# Replacements in a helical minibinder against a Streptomycetaceae transcriptional regulator

A lone lysine stands at one end of this site, just where a loop turns into a helix. It belongs to the target, a transcriptional regulator from Streptomycetaceae, and the binder facing it was a 65-residue minibinder with two helices. All structures and binding effects below came from prediction, not from laboratory experiments.

Target sequence: MSPYAARASTSSAQPSARRRPGGKREIIGAVALQGATELAVAVRAATAAADGPRARVTALARGYLDFAERNPAVYDALFQLDGGLAYAQEDTPEPLKDAFAALLESLGEVARDGVDQGMFTEVFWACLHGLATLTRAGRLPPEDTERRVQLLVDRLAVV

Starting binder: MSPETREWLEEMVEKYEELLEEIERELAELEAEGGDEEEIELLELARDVVADRIEELKAILREDQ

In silico complex, binder last:
């Protein structure tokens, strides 16, 4: 699968959606949404060549952590820019839903029987986020990242 | 780099450049109004994020030549 640009609406396609103070939040939200688009592409690219569910989850974890390390400002925008975005709701913007779907595509395959795949994906994602942020904050040695990934996959992915 | 990947990166740069123009427009408006300092700081952060990303993507495009 080749990466390709999302054909989503951009702020430039809507020259004046609001003429009220809320417009600043909408622009800030658009930055976060663009970051979500990039994350979804990066995760899918990382998993595209992997053979089998364990390999895909391992590639997902590596790709996620690599994205966060190489794109720290964009990664942080997803969590720190309060653009008034809805999360985990019916009205969640499509780029956020798609970023989560990119994770679920691989993680759903390795959830234990009887476990909500979405909830499992959320837990695994929280672990990746913690690894990314703690490593960048200097709290975890980066040379051990691969060992942490293998431990995470070994304990959480049923394969 | 495949031509499809290069085209995608160029489109991403274009999208970020459009966002940057919107951010700069909003900052100019807030400065003219004497706007809320917290809102200015948030937009300045968003500007810095977008500007850094544009530079990173353009560097990738230059290295492919």
């Amino acid at each position: 699968m080749s990466p390709y640009a999302a054909r989503a609406s951009t702020s430039s396609a809507q020259p004046s959606a609001r003429r009220r103070p809320g417009g600043k939040r909408e622009i800030i939200g658009a930055v976060a949404l663009q970051g979500a688009t990039e994350l979804a592409v990066a995760v899918r690219a990382a998993t595209a060549a992997a053979d089998g569910p364990r390999a895909r989850v391992t590639a997902l974890a590596r790709g996620y952590l690599d994205f966060a390390e190489r794109n720290p400002a964009v990664y942080d925008a997803l969590f720190q820019l309060d653009g008034g975005l809805a999360y985990a709701q019916e009205d969640t913007p499509e780029p956020l839903k798609d970023a989560f779907a990119a994770l679920l595509e691989s993680l759903g395959e390795v959830a234990r029987d009887g476990v909500d795949q979405g909830m499992f994906t959320e837990v695994f994602w929280a672990c990746l986020h913690g690894l990314a942020t703690l490593t960048r904050a200097g709290r975890l040695p980066p040379e051990d990242t691969e060992r942490r990934v293998q431990l995470l996959v070994d304990r959480l992915a049923v394969v | 780099m495949s031509p499809e990947t290069r085209e995608w990166l160029e489109e991403m740069v274009e999208k970020y450049e459009e966002l940057l123009e919107e951010i700069e427009r909003e900052l100019a408006e807030l400065e003219a109004e004497g706007g809320d300092e917290e809102e200015i700081e948030l937009l300045e952060l968003a500007r810095d994020v977008v500007a850094d990303r544009i530079e990173e993507l353009k560097a990738i495009l230059r290295e492919d030549q």

The starting binder could not be placed on the target with confidence. Each trial made its replacements in the best binder so far, called the working design, and was compared with it.

## Trial 1: p.Met12Phe + p.Lys15Thr

This pair was computed to be favorable and was carried forward. The binder now had a defined position: in its first helix, Phe12 lay against target Thr37, Glu38 and Val41, and Thr15 against target Gln34. A flat aromatic ring may have covered that surface better than flexible methionine, though either replacement could have driven the gain.

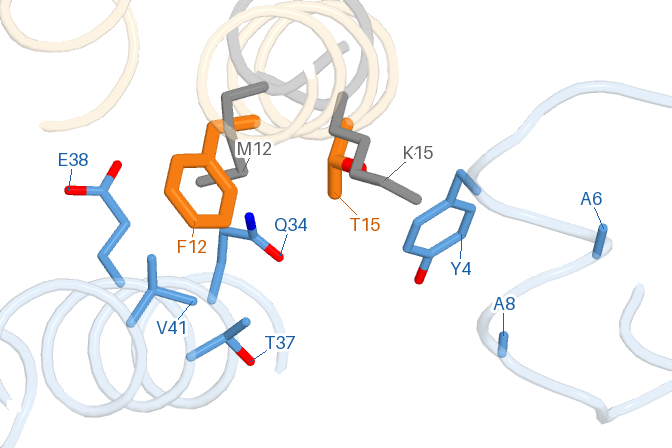
p.Met12Phe + p.Lys15Thr, with old side chains gray, new ones orange, and target residues, including Gln34, Thr37, Glu38 and Val41, blue. Dashes in these pictures mark polar contacts in a single prediction; the discussion ignores those that don't recur across predictions.

## Trial 2: p.Thr15Gln + p.Glu56Leu

These replacements were predicted to be severely damaging and were dropped. Binder Thr15 had rested on target Gln34, while Glu56, in the second helix, had only grazed target Arg70 and Asn71. No reliable binding mode remained. Perhaps glutamine was too long, or leucine suited its polar neighbors poorly.

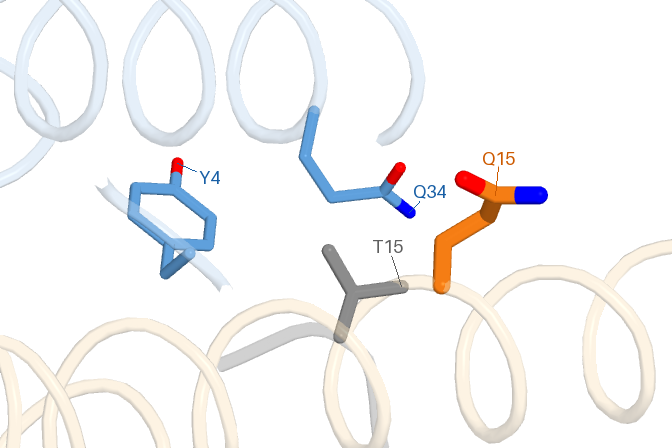
p.Thr15Gln beside target Tyr4 and Gln34.

## Trial 3: p.Glu22Ala + p.Glu39Asp

The combination was predicted to be advantageous and became the working design. Binder Ala22 touched target Ile27 as the glutamate had, but without putting a charge beside a hydrophobic side chain. In the second helix, Asp39 kept the contact with target Lys24 and added a salt bridge. Both changes plausibly helped.

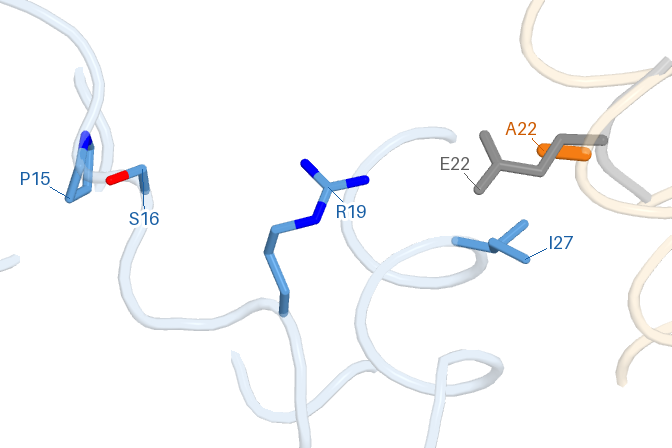
p.Glu22Ala with target Pro15, Ser16, Arg19 and Ile27.

## Trial 4: p.Leu19Ala + p.Glu56Arg

The computed effect was strongly unfavorable, so neither replacement stayed. Binder Leu19 had covered target Ala30 and Val31, and the variant could no longer be positioned reliably. Alanine probably left that nonpolar patch underfilled, while Arg56 may have brought a like charge near target Arg70.

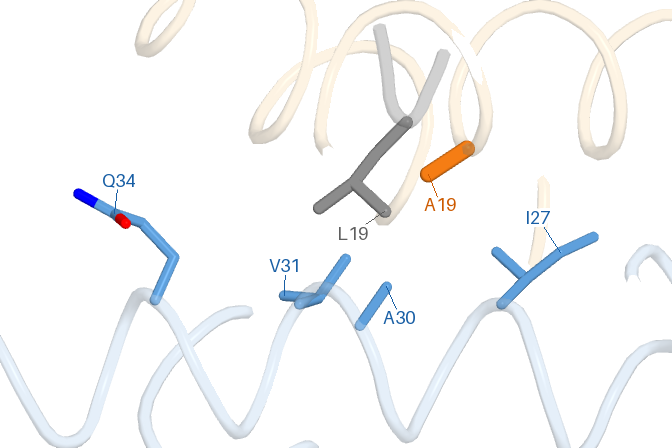
p.Leu19Ala facing target Ile27, Ala30, Val31 and Gln34.

## Trial 5: p.Ile23Val + p.Glu26Asp

Shortening these two first-helix residues was predicted to be very damaging, and the pair was discarded. Binder Ile23 had met target Ile27, and Glu26 had lain along target Gly23, Lys24 and Ile27. With one carbon less in each, the binding mode became uncertain, suggesting that reach mattered here.

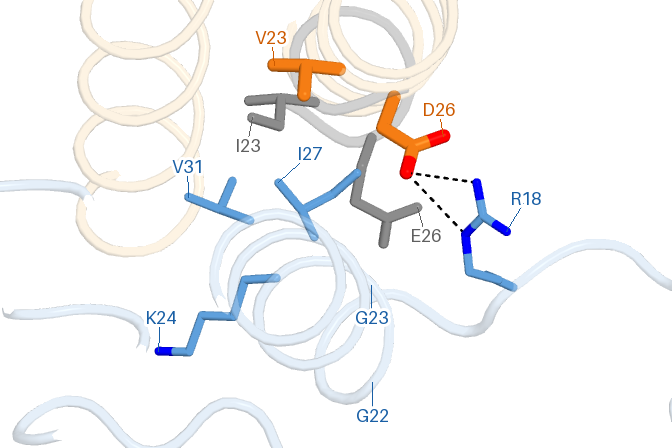
p.Ile23Val + p.Glu26Asp near target Gly23, Lys24, Ile27 and Val31.

## Trial 6: p.Leu42Val + p.Val49Trp

The working design stayed, as this pair was computed to be highly unfavorable. Binder Val42 retained leucine's contact with target Ile28. Where Val49 had sat on target Ala73 and Val74, Trp49 reached Val31, Gln34 and Val74 and hydrogen-bonded to Asn71.

The binder shifted, however. Its Leu43 gained target Ile27, but Phe12, Thr15 and Ala22 lost target Glu38, Gln34 and Ile27, respectively. The bulky indole probably displaced the first helix.

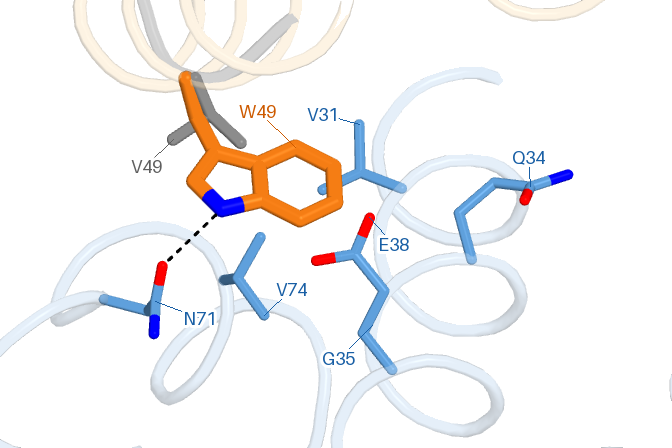
p.Val49Trp with target Val31, Gln34, Asn71 and Val74, the old binder overlaid on the new pose.

## Trial 7: p.Leu42Glu + p.Glu56Gln

These replacements were predicted to be highly advantageous, and both were adopted. Binder Glu42 still rested on target Ile28 and now formed a salt bridge with target Lys24. Glutamate could serve both, with its methylenes on the isoleucine and its carboxylate at the lysine. Gln56 only brushed target Arg70 and Asn71, as Glu56 had, so position 42 seemed the likelier contributor, though it was not tested alone.

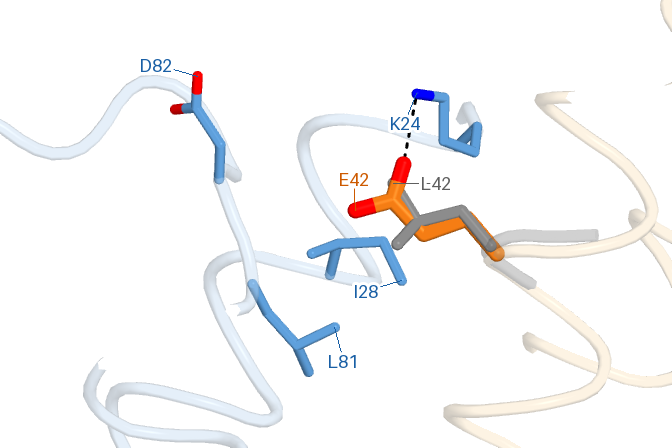
p.Leu42Glu among target Lys24, Ile28, Leu81 and Asp82.

## Trial 8: p.Ile23Ala + p.Leu57Tyr

A strongly unfavorable computed result ruled this pair out. Binder Ala23 hardly reached target Ile27, where isoleucine had made solid contact. Tyr57, late in the second helix, turned leucine's glancing contact with target Glu38 into packing and a hydrogen bond. Binder Phe12 and Leu43 picked up target Thr37 and Ile27, but Glu42 and Leu43 both left Ile28. The lost hydrophobic contacts may have outweighed the gains.

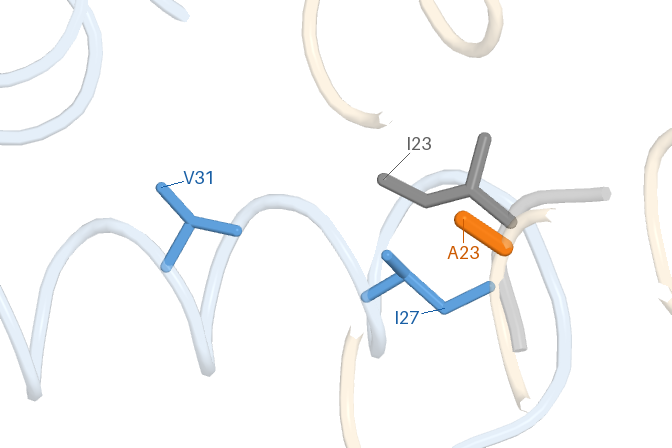
p.Ile23Ala opposite target Ile27 and Val31.

## Trial 9: p.Val49Ile + p.Leu57Tyr

This combination was predicted to be damaging and was not kept. Binder Ile49 met target Ala73 and Val74 just as valine had, and Tyr57 again packed and hydrogen-bonded with target Glu38. The contacts did not explain the setback.

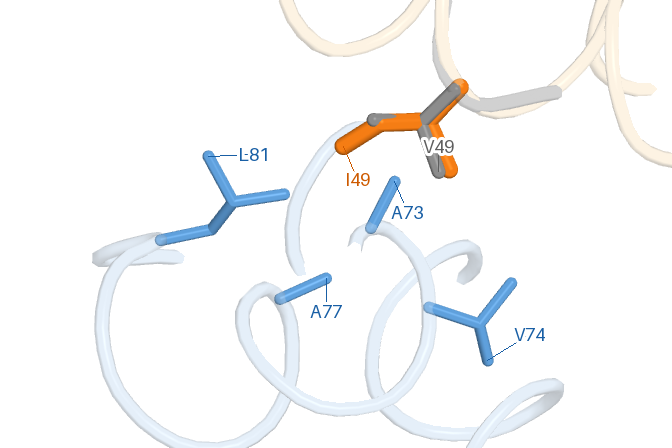
p.Val49Ile with target Ala73, Val74, Ala77 and Leu81.

## Trial 10: p.Phe12Tyr + p.Leu45Arg

The pair was computed to be unfavorable, leaving the working design unchanged. Binder Tyr12 kept target Glu38 but lost phenylalanine's contact with Val41, possibly because the hydroxyl fitted poorly by that nonpolar residue. In the second helix, Leu45 had skimmed target Leu81, whereas Arg45 found no lasting partner.

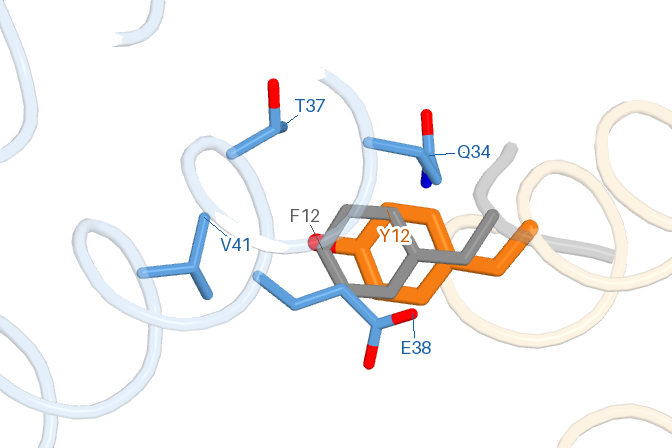
p.Phe12Tyr beside target Gln34, Thr37, Glu38 and Val41.

## Trial 11: p.Glu42Ile + p.Arg53Gln

Removing these two charges was predicted to be damaging, and both original side chains stayed. Binder Ile42 touched target Leu81 in place of Lys24 and Ile28. In the second helix, Gln53 preserved arginine's contacts with target Asn71 and Val74, but offered Glu38 a hydrogen bond and packing instead of a salt bridge. Losing two ion pairs was the likely cost.

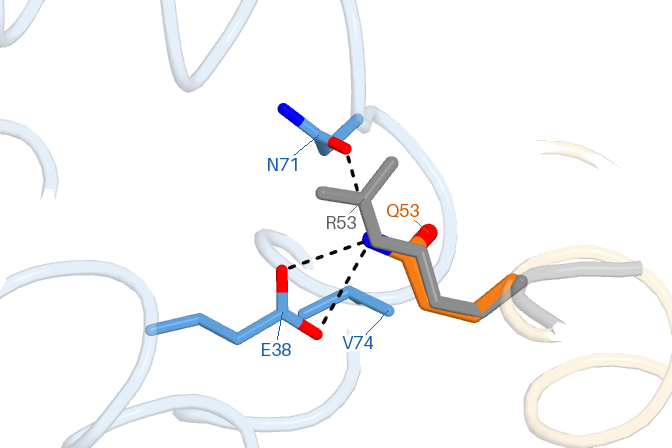
p.Arg53Gln with target Glu38, Asn71 and Val74.

## Trial 12: p.Leu19Phe + p.Leu45Met

These replacements were set aside after being computed to be very unfavorable. Binder Phe19 added target Gln34 to leucine's Ala30 and Val31 contacts, while Met45 lost the faint touch on target Leu81. Binder Phe12 gained target Thr37, but Glu42 and Leu43 came off Ile28, and Val49 off Val74. The larger ring may have propped the second helix away from the target.

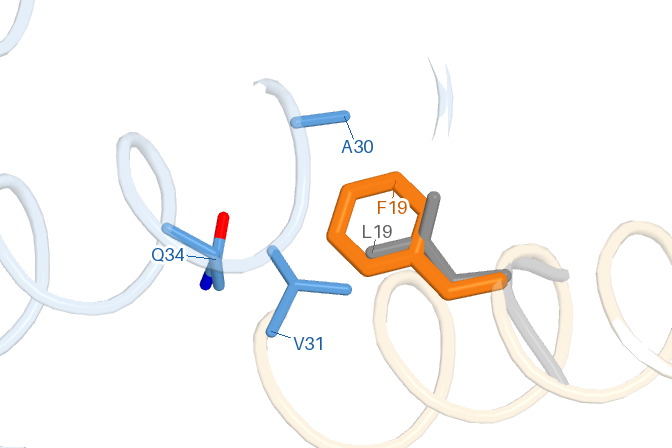
p.Leu19Phe at target Ala30, Val31 and Gln34, the old binder overlaid on the new pose.

## Trial 13: p.Leu19Met + p.Leu57Glu

The predicted effect was severely damaging, and the variant went no further. Binder Met19 also extended from target Ala30 and Val31 to Gln34, while Leu43 lost target Ile28. Glu57 placed a negative charge close to target Glu38, which leucine had merely grazed. Repulsion was a plausible cause, as was a poorer fit at position 19.

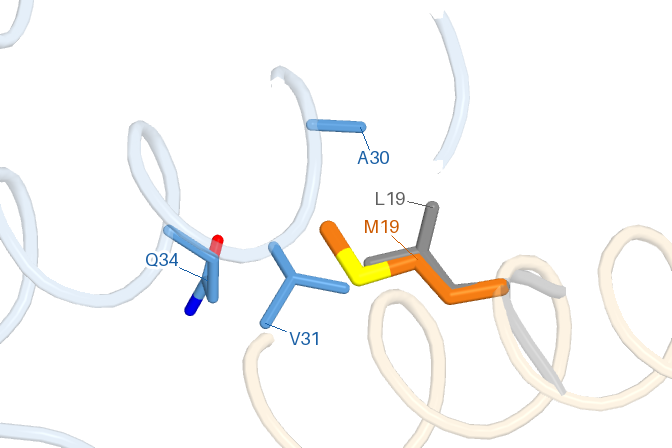
p.Leu19Met at target Ala30, Val31 and Gln34, the old binder overlaid on the new pose.

## Trial 14: p.Ala22Glu + p.Glu42Asp

This pair was computed to be strongly unfavorable and was rejected. Binder Glu22 made only marginal contact with target Ile27, where alanine had packed. Asp42 kept the salt bridge to target Lys24 but no longer reached Ile28. Charge alone was apparently not enough, although the restored glutamate may have shared the blame.

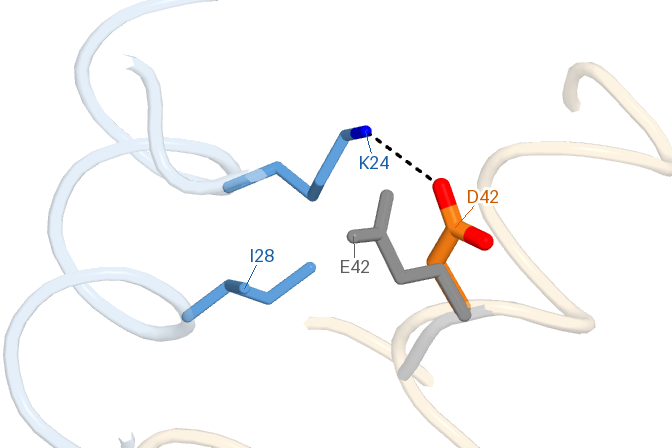
p.Glu42Asp with target Lys24 and Ile28, the old binder overlaid on the new pose.

## Trial 15: p.Phe12Tyr + p.Val50Ala

Predicted to be damaging, these replacements were not retained. Binder Tyr12 again lost target Val41, and Ala50 gave up valine's hold on target Val31. Binder Val49 traded target Ala73 for Val31 and Ala77, and Gln56 hydrogen-bonded to the target Arg70 backbone, but Glu42 lost its salt bridge to Lys24. The rearrangement seemingly failed to make up for the losses.

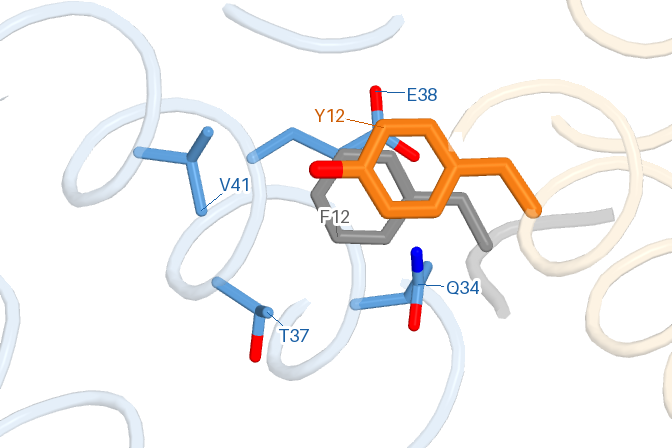
p.Phe12Tyr near target Thr37, Glu38 and Val41.

## Trial 16: p.Trp8Phe + p.Glu26Tyr

The computed outcome was highly unfavorable, so the working design stood. Early in the binder's first helix, Phe8 touched target Val41 as tryptophan had, though with a smaller ring. Tyr26 kept target Gly23 but lost glutamate's contact with Ile27. Either change may have thinned the packing.

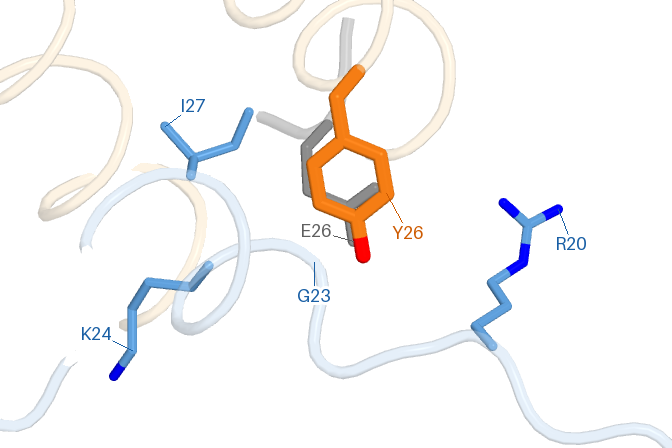
p.Glu26Tyr with target Arg20, Gly23, Lys24 and Ile27.

## The final design

The best binder came from trial 7 and carried p.Met12Phe + p.Lys15Thr + p.Glu22Ala + p.Glu39Asp + p.Leu42Glu + p.Glu56Gln. It was computed to be far more favorable than the start, with a confidently modelled interface.

Final binder: MSPETREWLEEFVETYEELLEAIERELAELEAEGGDEEDIEELELARDVVADRIEQLKAILREDQ

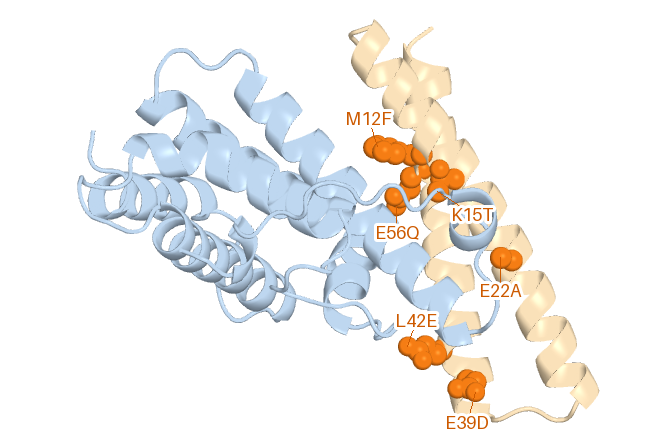
The final complex, with the target pale blue, the binder pale orange and side chains that differ from the start as orange spheres.

## What this target wants from a binder

Replacements always came in pairs, so preferences at single positions are inferences.

The predictions favored closely fitted, mostly nonpolar side chains along the binder's first helix: Trp8 and Phe12 on target Val41, Thr15 on Gln34, Leu19 on Ala30 and Val31, and Ala22, Ile23 and the stem of Glu26 around Ile27. In the second helix, Leu43 covered target Ile28, Val49 sat on Ala73 and Val74, and Val50 on Val31.

They also favored complementary charges. Target Lys24 paired with binder Asp39 and Glu42, the latter long enough to lie on Ile28 too. Target Glu38 took a salt bridge from binder Arg53 and a hydrogen bond from Tyr16, which was never varied. Binder Gln56 stayed at the polar rim.

The models argued against resizing binder Leu19, shortening Ile23, Glu42 or Val50, enlarging Val49, putting tyrosine at 12 or 57, or placing an acid next to target Glu38. An added contact often accompanied a worse prediction, especially when existing packing on target Ile27 or Ile28 was lost.